Maturing a Nanobody Against an Anti-Sigma-Factor Antagonist, One Mutant at a Time

The target is the anti-sigma-factor antagonist from Conexibacter woesei, and the binder is a nanobody. Structures and binding effects alike are computed by a model here; nothing has been measured.

Target sequence: MRADHGYHLFSADVRLGTGGHVVTLAGELDLAGVTALDTCIARLSPRADELVLDFGELRFIDANGLHAIASAAGRVAAGGGSLTISSPRPACRRLLDLVGFDRIVAVRP

Starting nanobody: EVQLQASGGGFVQPGGSLRLSCAASGYTTNALAMGWFRQAPGKEREFVSAIVNVLRVSTYYADSVKGRFTISRDNSKNTVYLQMNSLRAEDTATYYCAPGNRFDLDTGTFEVSYWGQGTQVTVSS

In silico complex, binder last:
Amino acid sequence: MRADHGYHLFSADVRLGTGGHVVTLAGELDLAGVTALDTCIARLSPRADELVLDFGELRFIDANGLHAIASAAGRVAAGGGSLTISSPRPACRRLLDLVGFDRIVAVRP
Amino acid sequence: EVQLQASGGGFVQPGGSLRLSCAASGYTTNALAMGWFRQAPGKEREFVSAIVNVLRVSTYYADSVKGRFTISRDNSKNTVYLQMNSLRAEDTATYYCAPGNRFDLDTGTFEVSYWGQGTQVTVSS
Repeated sequence: MRADHGYHLFSADVRLGTGGHVVTLAGELDLAGVTALDTCIARLSPRADELVLDFGELRFIDANGLHAIASAAGRVAAGGGSLTISSPRPACRRLLDLVGFDRIVAVRP
Repeated sequence: EVQLQASGGGFVQPGGSLRLSCAASGYTTNALAMGWFRQAPGKEREFVSAIVNVLRVSTYYADSVKGRFTISRDNSKNTVYLQMNSLRAEDTATYYCAPGNRFDLDTGTFEVSYWGQGTQVTVSS
């Protein structure tokens, strides 16, 4: 396996959805993307009962990314909202269950 | 990169046991996953086991080793272990430990950036 297989630049695109804001995540969520994600969620969470993170375009995630999402879910819940993950591919869904996300966020297709 | 050193291999008869160790230098307890892999002569390197610690500690095993191998971690020593029981001839291989750099959300596999030296396990009468 080769080192530096390629880096996927992280992005977060916001749109309005049925129950609130939807943030489409793309690329690789690692330490470099955490600040952008946290800033985006902090801006949106006071204005919505539900904040949805769409995982459909997300290609890679590391421990920093997983911790950032878990931390954001806790902050959103403390503020009275909810954080939902949508569109995880089957392997992503299995990872989320493996690492314990089933106890802290809703996950839907 | 973190330096990972696998050790504890040796010669053992079928049905015997060995415990492998994987000690990290420069590695933190916040890694997504630590995995064990093995490669027999003339074969592809294959996944054996992983320990994942994000919100909780979870373990995963290849079907070929379930019930016989146990992965564990001693956070105080920054060391991961693979307890191998009921060893069979087909378990003969060089065993490697490696950190998971990132998880591929399409394939469900951990990327490994480099492979250190492994430790030889030989199971034979």

Residues are numbered sequentially along each chain as shown. The starting design uses all three binding loops. In CDR1, L32 rests on the target's A63 and L66. In CDR2, V54 and L55 cover greasy helix residues, including the target's H67, A70 and I104, while R56 forms a salt bridge with the target's D102. CDR3 runs along the target's loop from L58 to D62: F103 and L105 pair with it backbone to backbone and also bury their side chains, R102 faces the target's E28, and D106 faces its R59 and R89. Each mutant below is built on the running best, which at first is this design.

1. The first mutant combines A to W at position 31, R to S at position 56 and R to L at position 102. Against the target, the triple-mutant form is predicted to perform much worse than the running best, which stays in place. Before the change, A31 only grazes the target's A63, R56 bonds with D97 and D102, and R102 pairs with E28. The model finds no reliable placement for the mutant, so its new contacts are unknown. Losing two positive charges that face target acids may contribute.

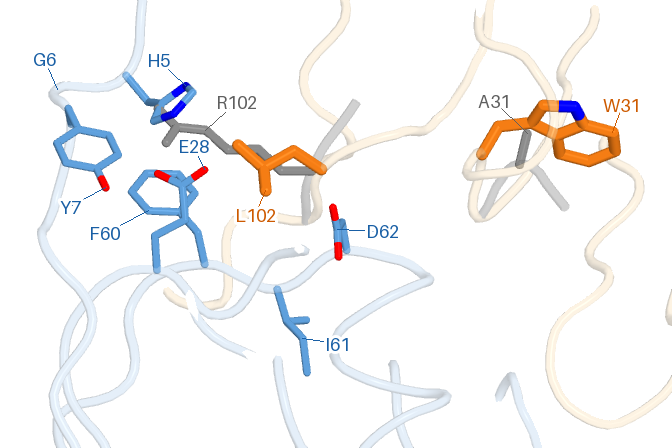
Close-up of R102L and A31W near the target's E28, F60 and D62, with the old side chain gray, the new one orange and the target's residues blue. Dashes in these pictures mark polar contacts in a single prediction; the text follows the consensus of the predictions, so the two can differ.

2. The next mutant carries F to M at position 103 and G to I at position 108, both in CDR3. If this pair goes ahead, the running best is predicted to be much the better binder of the target, so it is kept. F103 normally pairs with the backbone of the target's I61 and fills a greasy spot by A91 and L95; G108 merely brushes A91. The mutant's pose is too uncertain to read. One possible reason is that flexible M replaces the flat aromatic ring of F.

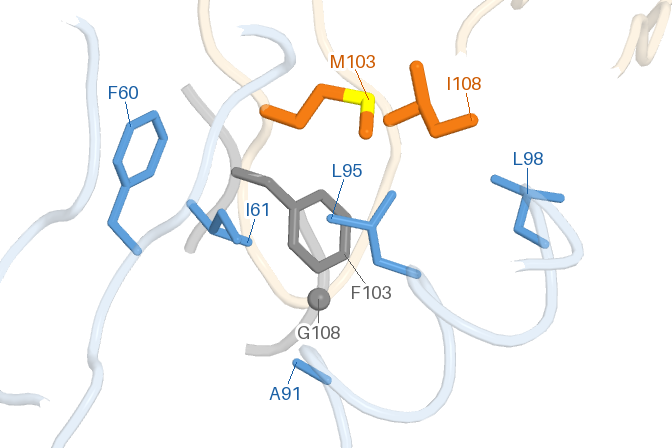
Close-up of F103M and G108I beside the target's I61, A91 and L95.

3. Here N becomes L at position 30 in CDR1, and R becomes T at position 102 in CDR3. The N30L, R102T variant is predicted to engage the target much less strongly than the running best does, and it is set aside. N30 has only slight contact with the target's A63, whereas R102 lies over E28, F60 and D62 with a salt bridge to E28. T carries no charge to answer E28, a plausible part of the loss, though the mutant's own pose is unsettled.

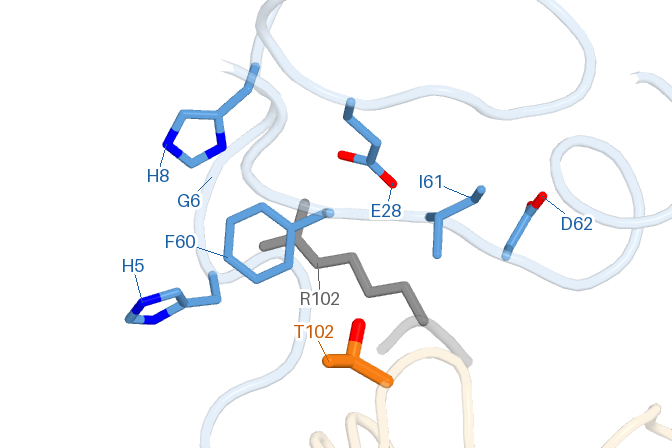
Close-up of R102T near the target's E28, F60 and D62, with the variant laid onto the earlier design's pose.

4. This mutant pairs R to H at position 56 with L to V at position 105. After R56H and L105V, the binder is predicted to bind more loosely, and the running best is unchanged. H56 finds new hydrogen bonds to the backbone of the target's L98 and G100 but gives up the salt bridge with D102. V105 keeps its backbone bond with R59, yet loses contact with L58, F60 and I61. The smaller side chain at 105 probably covers less greasy surface; how much each mutation matters is not separable.

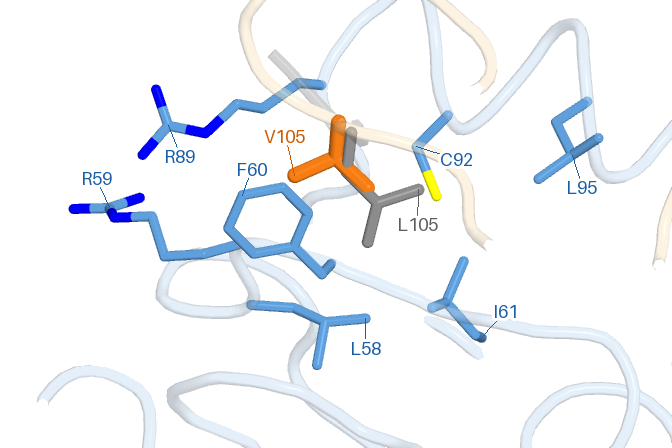
Close-up of L105V among the target's L58, R59, I61 and C92.

5. Four mutations come together: L to Y at position 32, F to R at 103, D to T at 104 and L to A at 105. The combination is predicted to compromise affinity for the target severely, so the running best remains. In that design L32 sits on the target's A63 and L66, D104 on F60, and F103 and L105 in greasy surroundings. No trustworthy pose emerges for the mutant. Putting a charged R where F met A91 and L95 may well be costly.

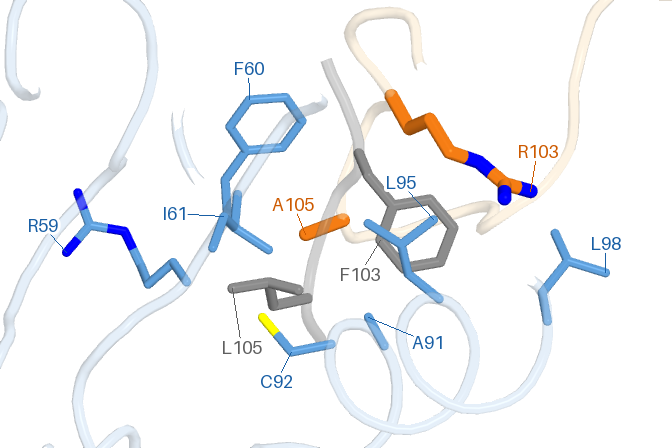
Close-up of F103R and L105A near the target's R59, I61, A91 and L95.

6. Now L32 becomes I, R56 becomes D and F103 becomes L. Applied to this binder, the three mutations are predicted to be strongly detrimental to binding the target, and the running best holds. R56 has been balancing the target's D102; a D there would set like charges near each other, which may hurt. L32 and F103 both had greasy contacts, but the mutant's placement is not dependable enough to show what became of them.

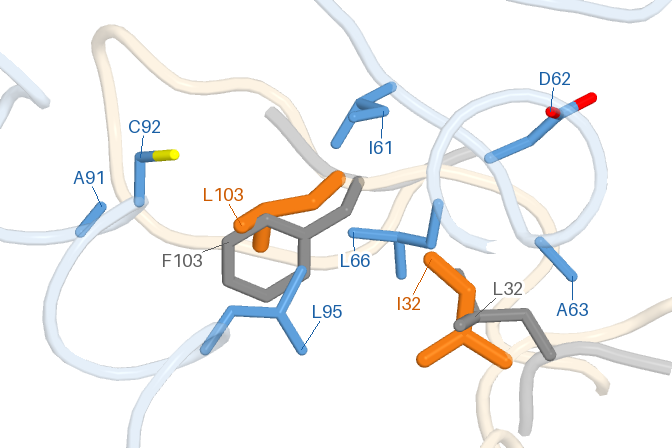
Close-up of F103L and L32I near the target's I61, A63, L66 and L95.

7. This mutant has G to A at position 100 and L to F at position 105. Against the target, the G100A, L105F form is predicted to perform better than the running best, and becomes the new one. Position 100 has no steady contact before or after. F105 keeps the backbone bond with the target's R59 and still covers L58, I61 and C92; it gives up F60 but reaches L95. Nearby, D104 gains a salt bridge with R59. The larger aromatic ring likely suits this greasy patch.

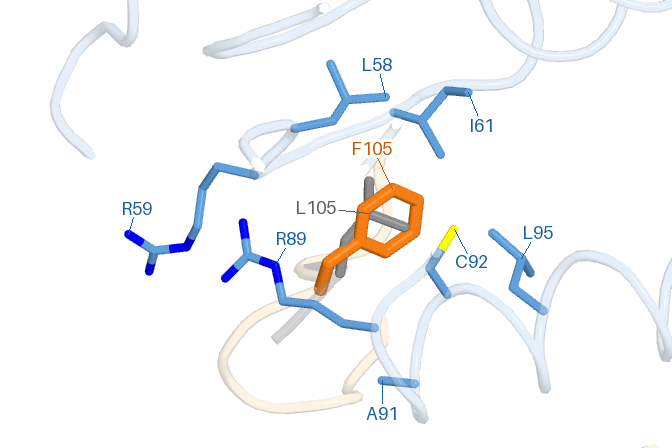
Close-up of L105F among the target's L58, I61, C92 and L95.

8. Next come R to W at position 102 and E to A at position 111. If R102W and E111A go ahead, the running best is expected to be roughly matched as a binder of the target; it is not replaced. W102 gives up the salt bridge with the target's E28 but spreads over H5, E28, D30, F60, I61 and D62. A111 has as little contact as E111 had. Broad aromatic contact may make up for the missing charge.

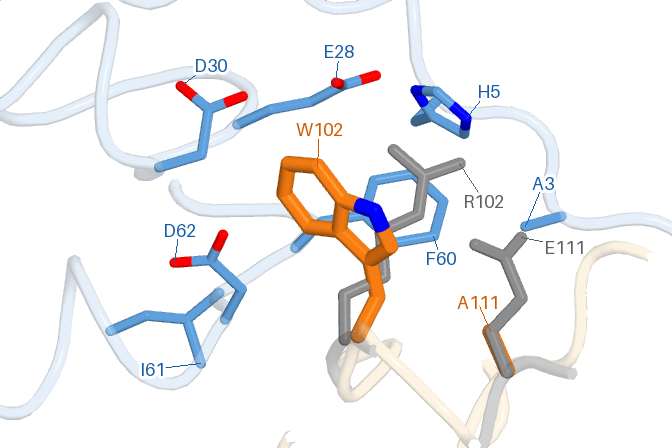
Close-up of R102W and E111A near the target's H5, E28, F60 and D62.

9. Three mutations follow: N to G at position 30, A to G at 33 and T to L at 109. The triple variant is predicted to engage the target more strongly than the running best does, and it is carried forward. G30 now forms a backbone-to-backbone hydrogen bond with the target's A63, where N30 had only a light touch, and L32 reaches D62. Positions 33 and 109 have no steady contact in either design. With no side chain, G may let the loop come closer at 30.

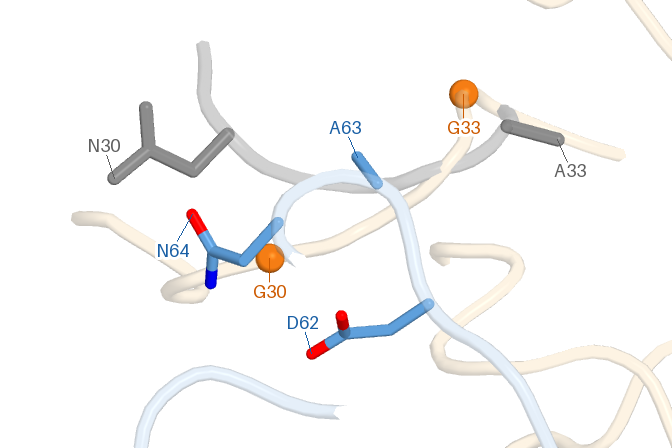
Close-up of N30G and A33G near the target's D62, A63 and N64, with the old binder laid onto the new pose.

10. This mutant joins L to I at position 32, F to Y at 105 and S to D at 113. After these mutations, the binder is predicted to bind far more loosely, and the running best stands. F105 sits among the target's L58, I61, C92 and L95, so the polar hydroxyl that Y adds may be unwelcome there. L32 had rested on D62 and A63, while S113 touched nothing steadily. The mutant's pose is unclear, so blame cannot be assigned.

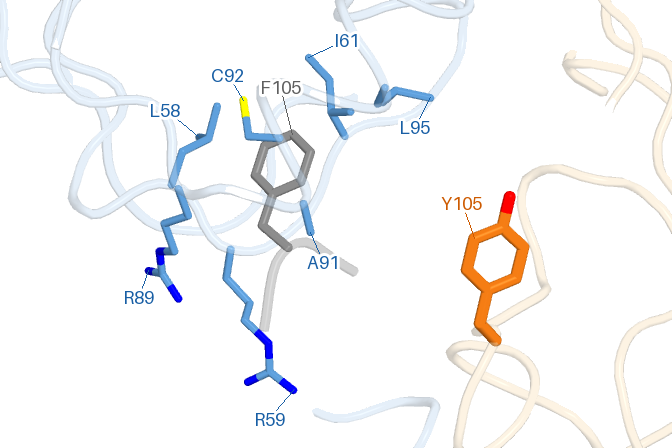
Close-up of F105Y near the target's L58, I61, C92 and L95, with the variant laid onto the earlier design's pose.

11. G30 returns to N and G33 to A, while F105 becomes A and L109 becomes Q. The four mutations are predicted to compromise affinity for the target, leaving the running best as it was. N30 loses the backbone bond with the target's A63. A105 keeps its backbone bond with R59 but no longer covers L58, I61 or L95, probably because its side chain is so small. Small gains by L55, F103 and F110 do not offset this in the prediction.

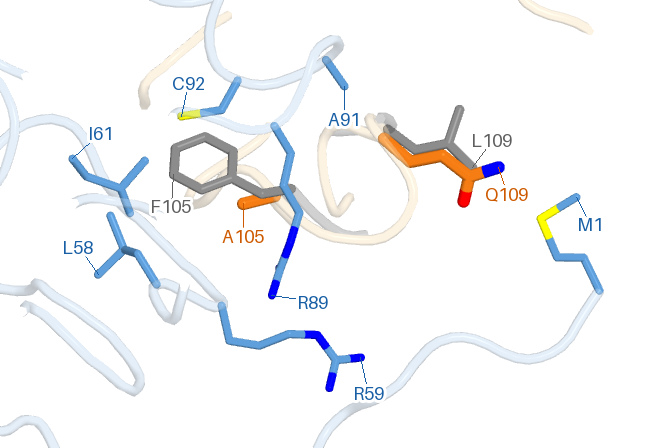
Close-up of F105A and L109Q near the target's L58, R59, I61 and C92.

12. T29 becomes A, L55 becomes F, R102 becomes K and E111 becomes V. Applied to this binder, the set is predicted to be beneficial for binding the target, and it becomes the running best. F55 widens contact from the target's F101 and I104 to L66, H67, A70 and V99 as well. K102 preserves the salt bridge with E28, and V111 now rests on F60. A29 loses a faint touch on N64. The bigger ring at 55 is a likely contributor, but the four changes are not separated.

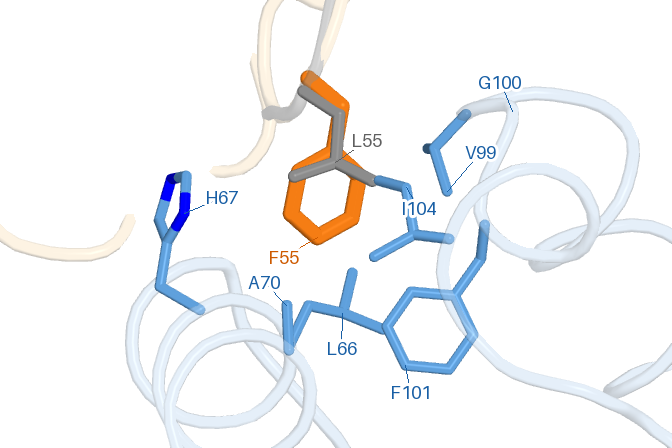
Close-up of L55F over the target's L66, H67, A70, F101 and I104.

13. This mutant has G to L at position 30, F to I at 55, K to R at 102 and F to L at 103. Against the target, it is predicted to perform much worse than the running best, which is retained. Two aromatic rings are lost, at 55 over the target's helices and at 103 beside A91 and L95; that may matter, as may filling the G30 position. The model gives no firm pose, so the contacts cannot decide between them.

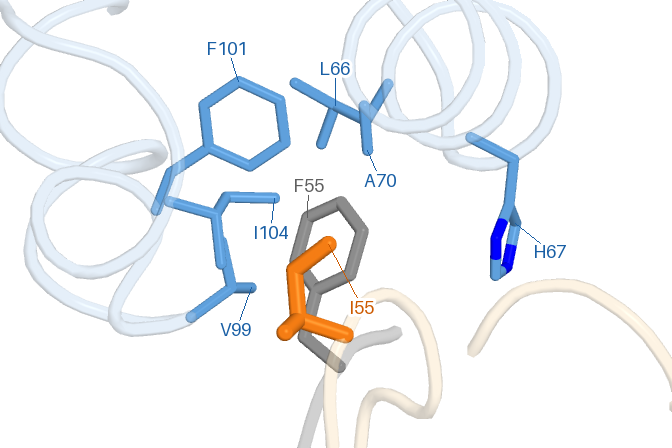
Close-up of F55I near the target's H67, A70, F101 and I104.

14. Only two mutations here: G to I at position 30 and V to L at position 111. If they go ahead, the running best is predicted to be by far the better binder of the target, and it continues. I30 loses the backbone bond with the target's A63, and V54 loses its own backbone bond to H67. L111 still sits on F60, and K102 gains a salt bridge with D30. A bulky side chain at 30 probably disturbs the close approach that G allows.

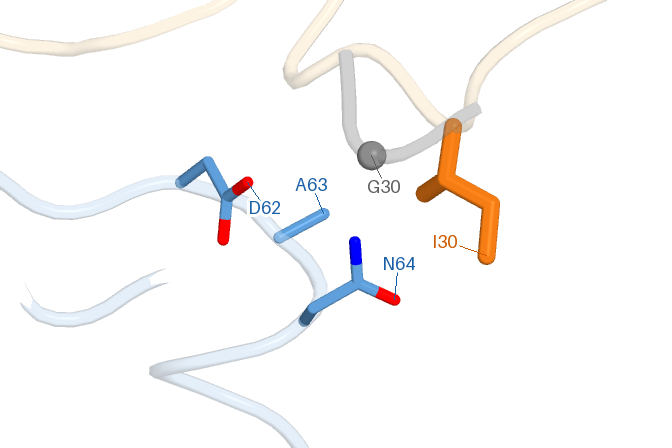
Close-up of G30I near the target's D62, A63 and N64.

15. F105 becomes L, D106 becomes S, F110 becomes Y and V111 becomes I. The quadruple variant is predicted to engage the target much less strongly than the running best does, so nothing is carried over. S106 only skims the target's R59 and R89, where D106 made salt bridges; the missing negative charge is a reasonable suspect. L105 loses L95 but keeps its other contacts, and I111 still covers F60.

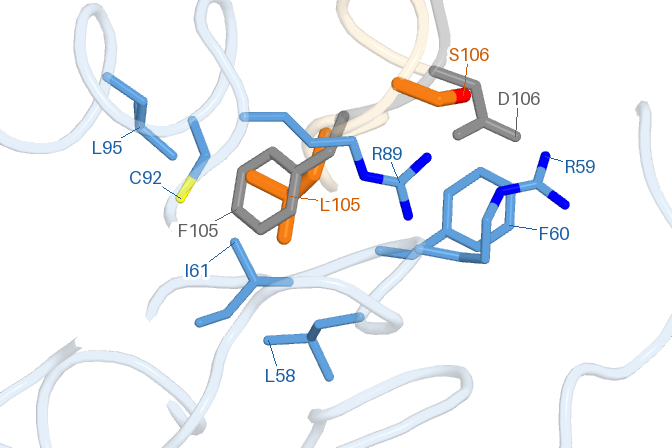
Close-up of F105L and D106S near the target's L58, R59, R89 and L95.

16. This mutant combines A to H at position 29, R to D at 56, F to V at 103 and F to A at 110. After the four mutations, the binder is predicted to bind far more loosely, and the running best is kept. D56 gains a salt bridge with the target's R103 but loses the bond to the backbone of D97. V103 loses its backbone bond with I61 and nearly all contact with A91 and L95, perhaps because it is much smaller than F. K102 also lets go of E28.

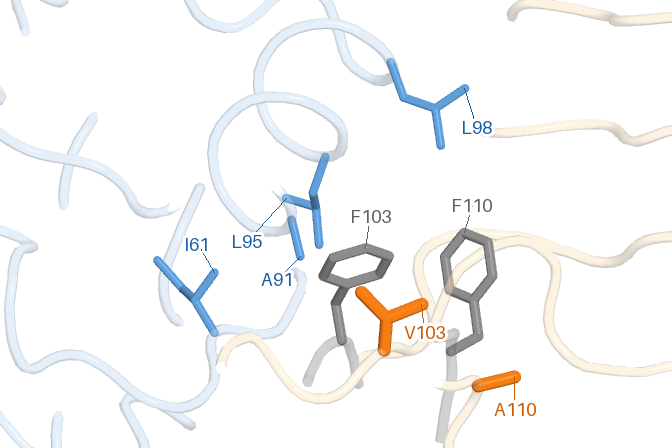
Close-up of F103V and F110A near the target's I61, A91, L95 and L98.

17. Both mutations here restore starting residues: G to N at position 30 and F to L at position 105. Together they are predicted to compromise affinity for the target, and the running best stays. N30 trades the backbone bond with the target's A63 for light contact with A63 and N64. L105 keeps the backbone bond with R59 but no longer reaches L95, and D104 stops resting on R59. The smaller, non-aromatic side chain at 105 may be part of the cause.

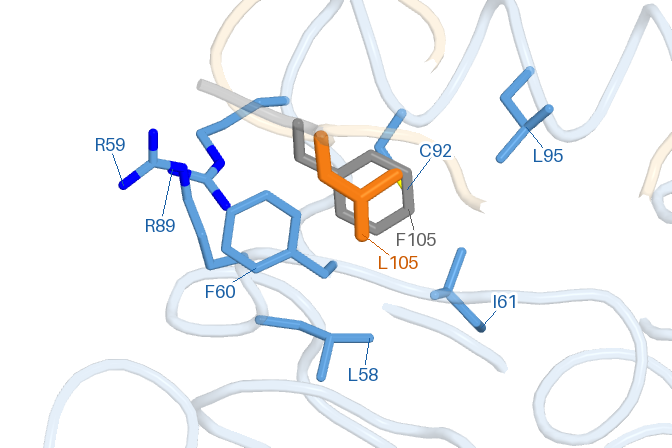
Close-up of F105L near the target's L58, R59, C92 and L95.

18. The mutant has G to R at position 30, L to Q at 32, S to R at 58 and F to L at 103. Applied to this binder, the combination is predicted to be strongly detrimental to binding the target, and the running best is unchanged. L32 had rested on the target's D62 and A63, and S58 had bonded to the backbone of L98. Polar Q in place of greasy L may cost contact, but the pose is too doubtful to confirm it.

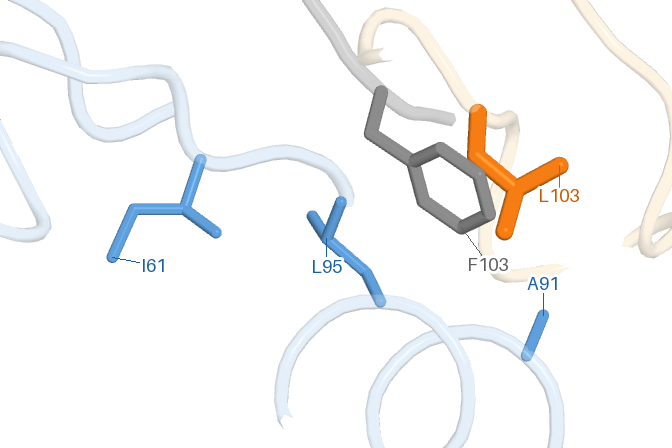
Close-up of F103L near the target's I61, A91 and L95.

The overall best is therefore the mutant from paragraph 12, which includes the mutations kept from paragraphs 7 and 9. It is predicted to bind much more tightly than the starting design.

Final nanobody: EVQLQASGGGFVQPGGSLRLSCAASGYTAGALGMGWFRQAPGKEREFVSAIVNVFRVSTYYADSVKGRFTISRDNSKNTVYLQMNSLRAEDTATYYCAPANKFDFDTGLFVVSYWGQGTQVTVSS

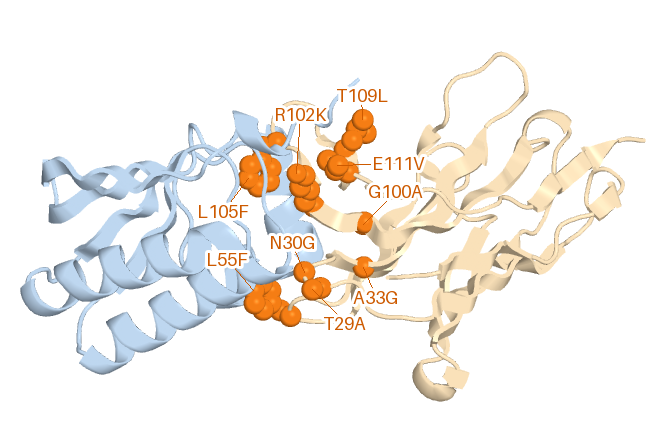
The whole final complex, with the target pale blue, the binder pale orange and the side chains that differ from the start shown as orange spheres.

What does this target want from a binder? The predictions favor a large aromatic F at positions 55 and 105, over the target's greasy helix and loop surfaces. Smaller replacements at 105 appear only in weaker mutants, though always with other mutations. F at 103 also looks worth keeping: M, R, L and V all appear in mutants that fare much worse, never alone.

At position 30 they favor G, whose backbone bond with the target's A63 disappears with N or I. At 32, greasy L is the safe choice, since Y, I and Q appear only in losing combinations. At 102, a positive charge facing the target's E28 works well as R or K, and a broad W seems a fair substitute, while L and T accompany large losses. D at 106 suits the target's R59 and R89. R at 56 is favored over S, H and D, despite its closeness to the target's R103. V at 111 belongs to the best design, but contact with F60 alone does not secure a good result, as L and I show.

What the predictions advise against, then, is shrinking the aromatic residues, crowding position 30, and removing charges that answer the target's own. Most mutations were tested in company, so these are leanings to test singly, not settled rules.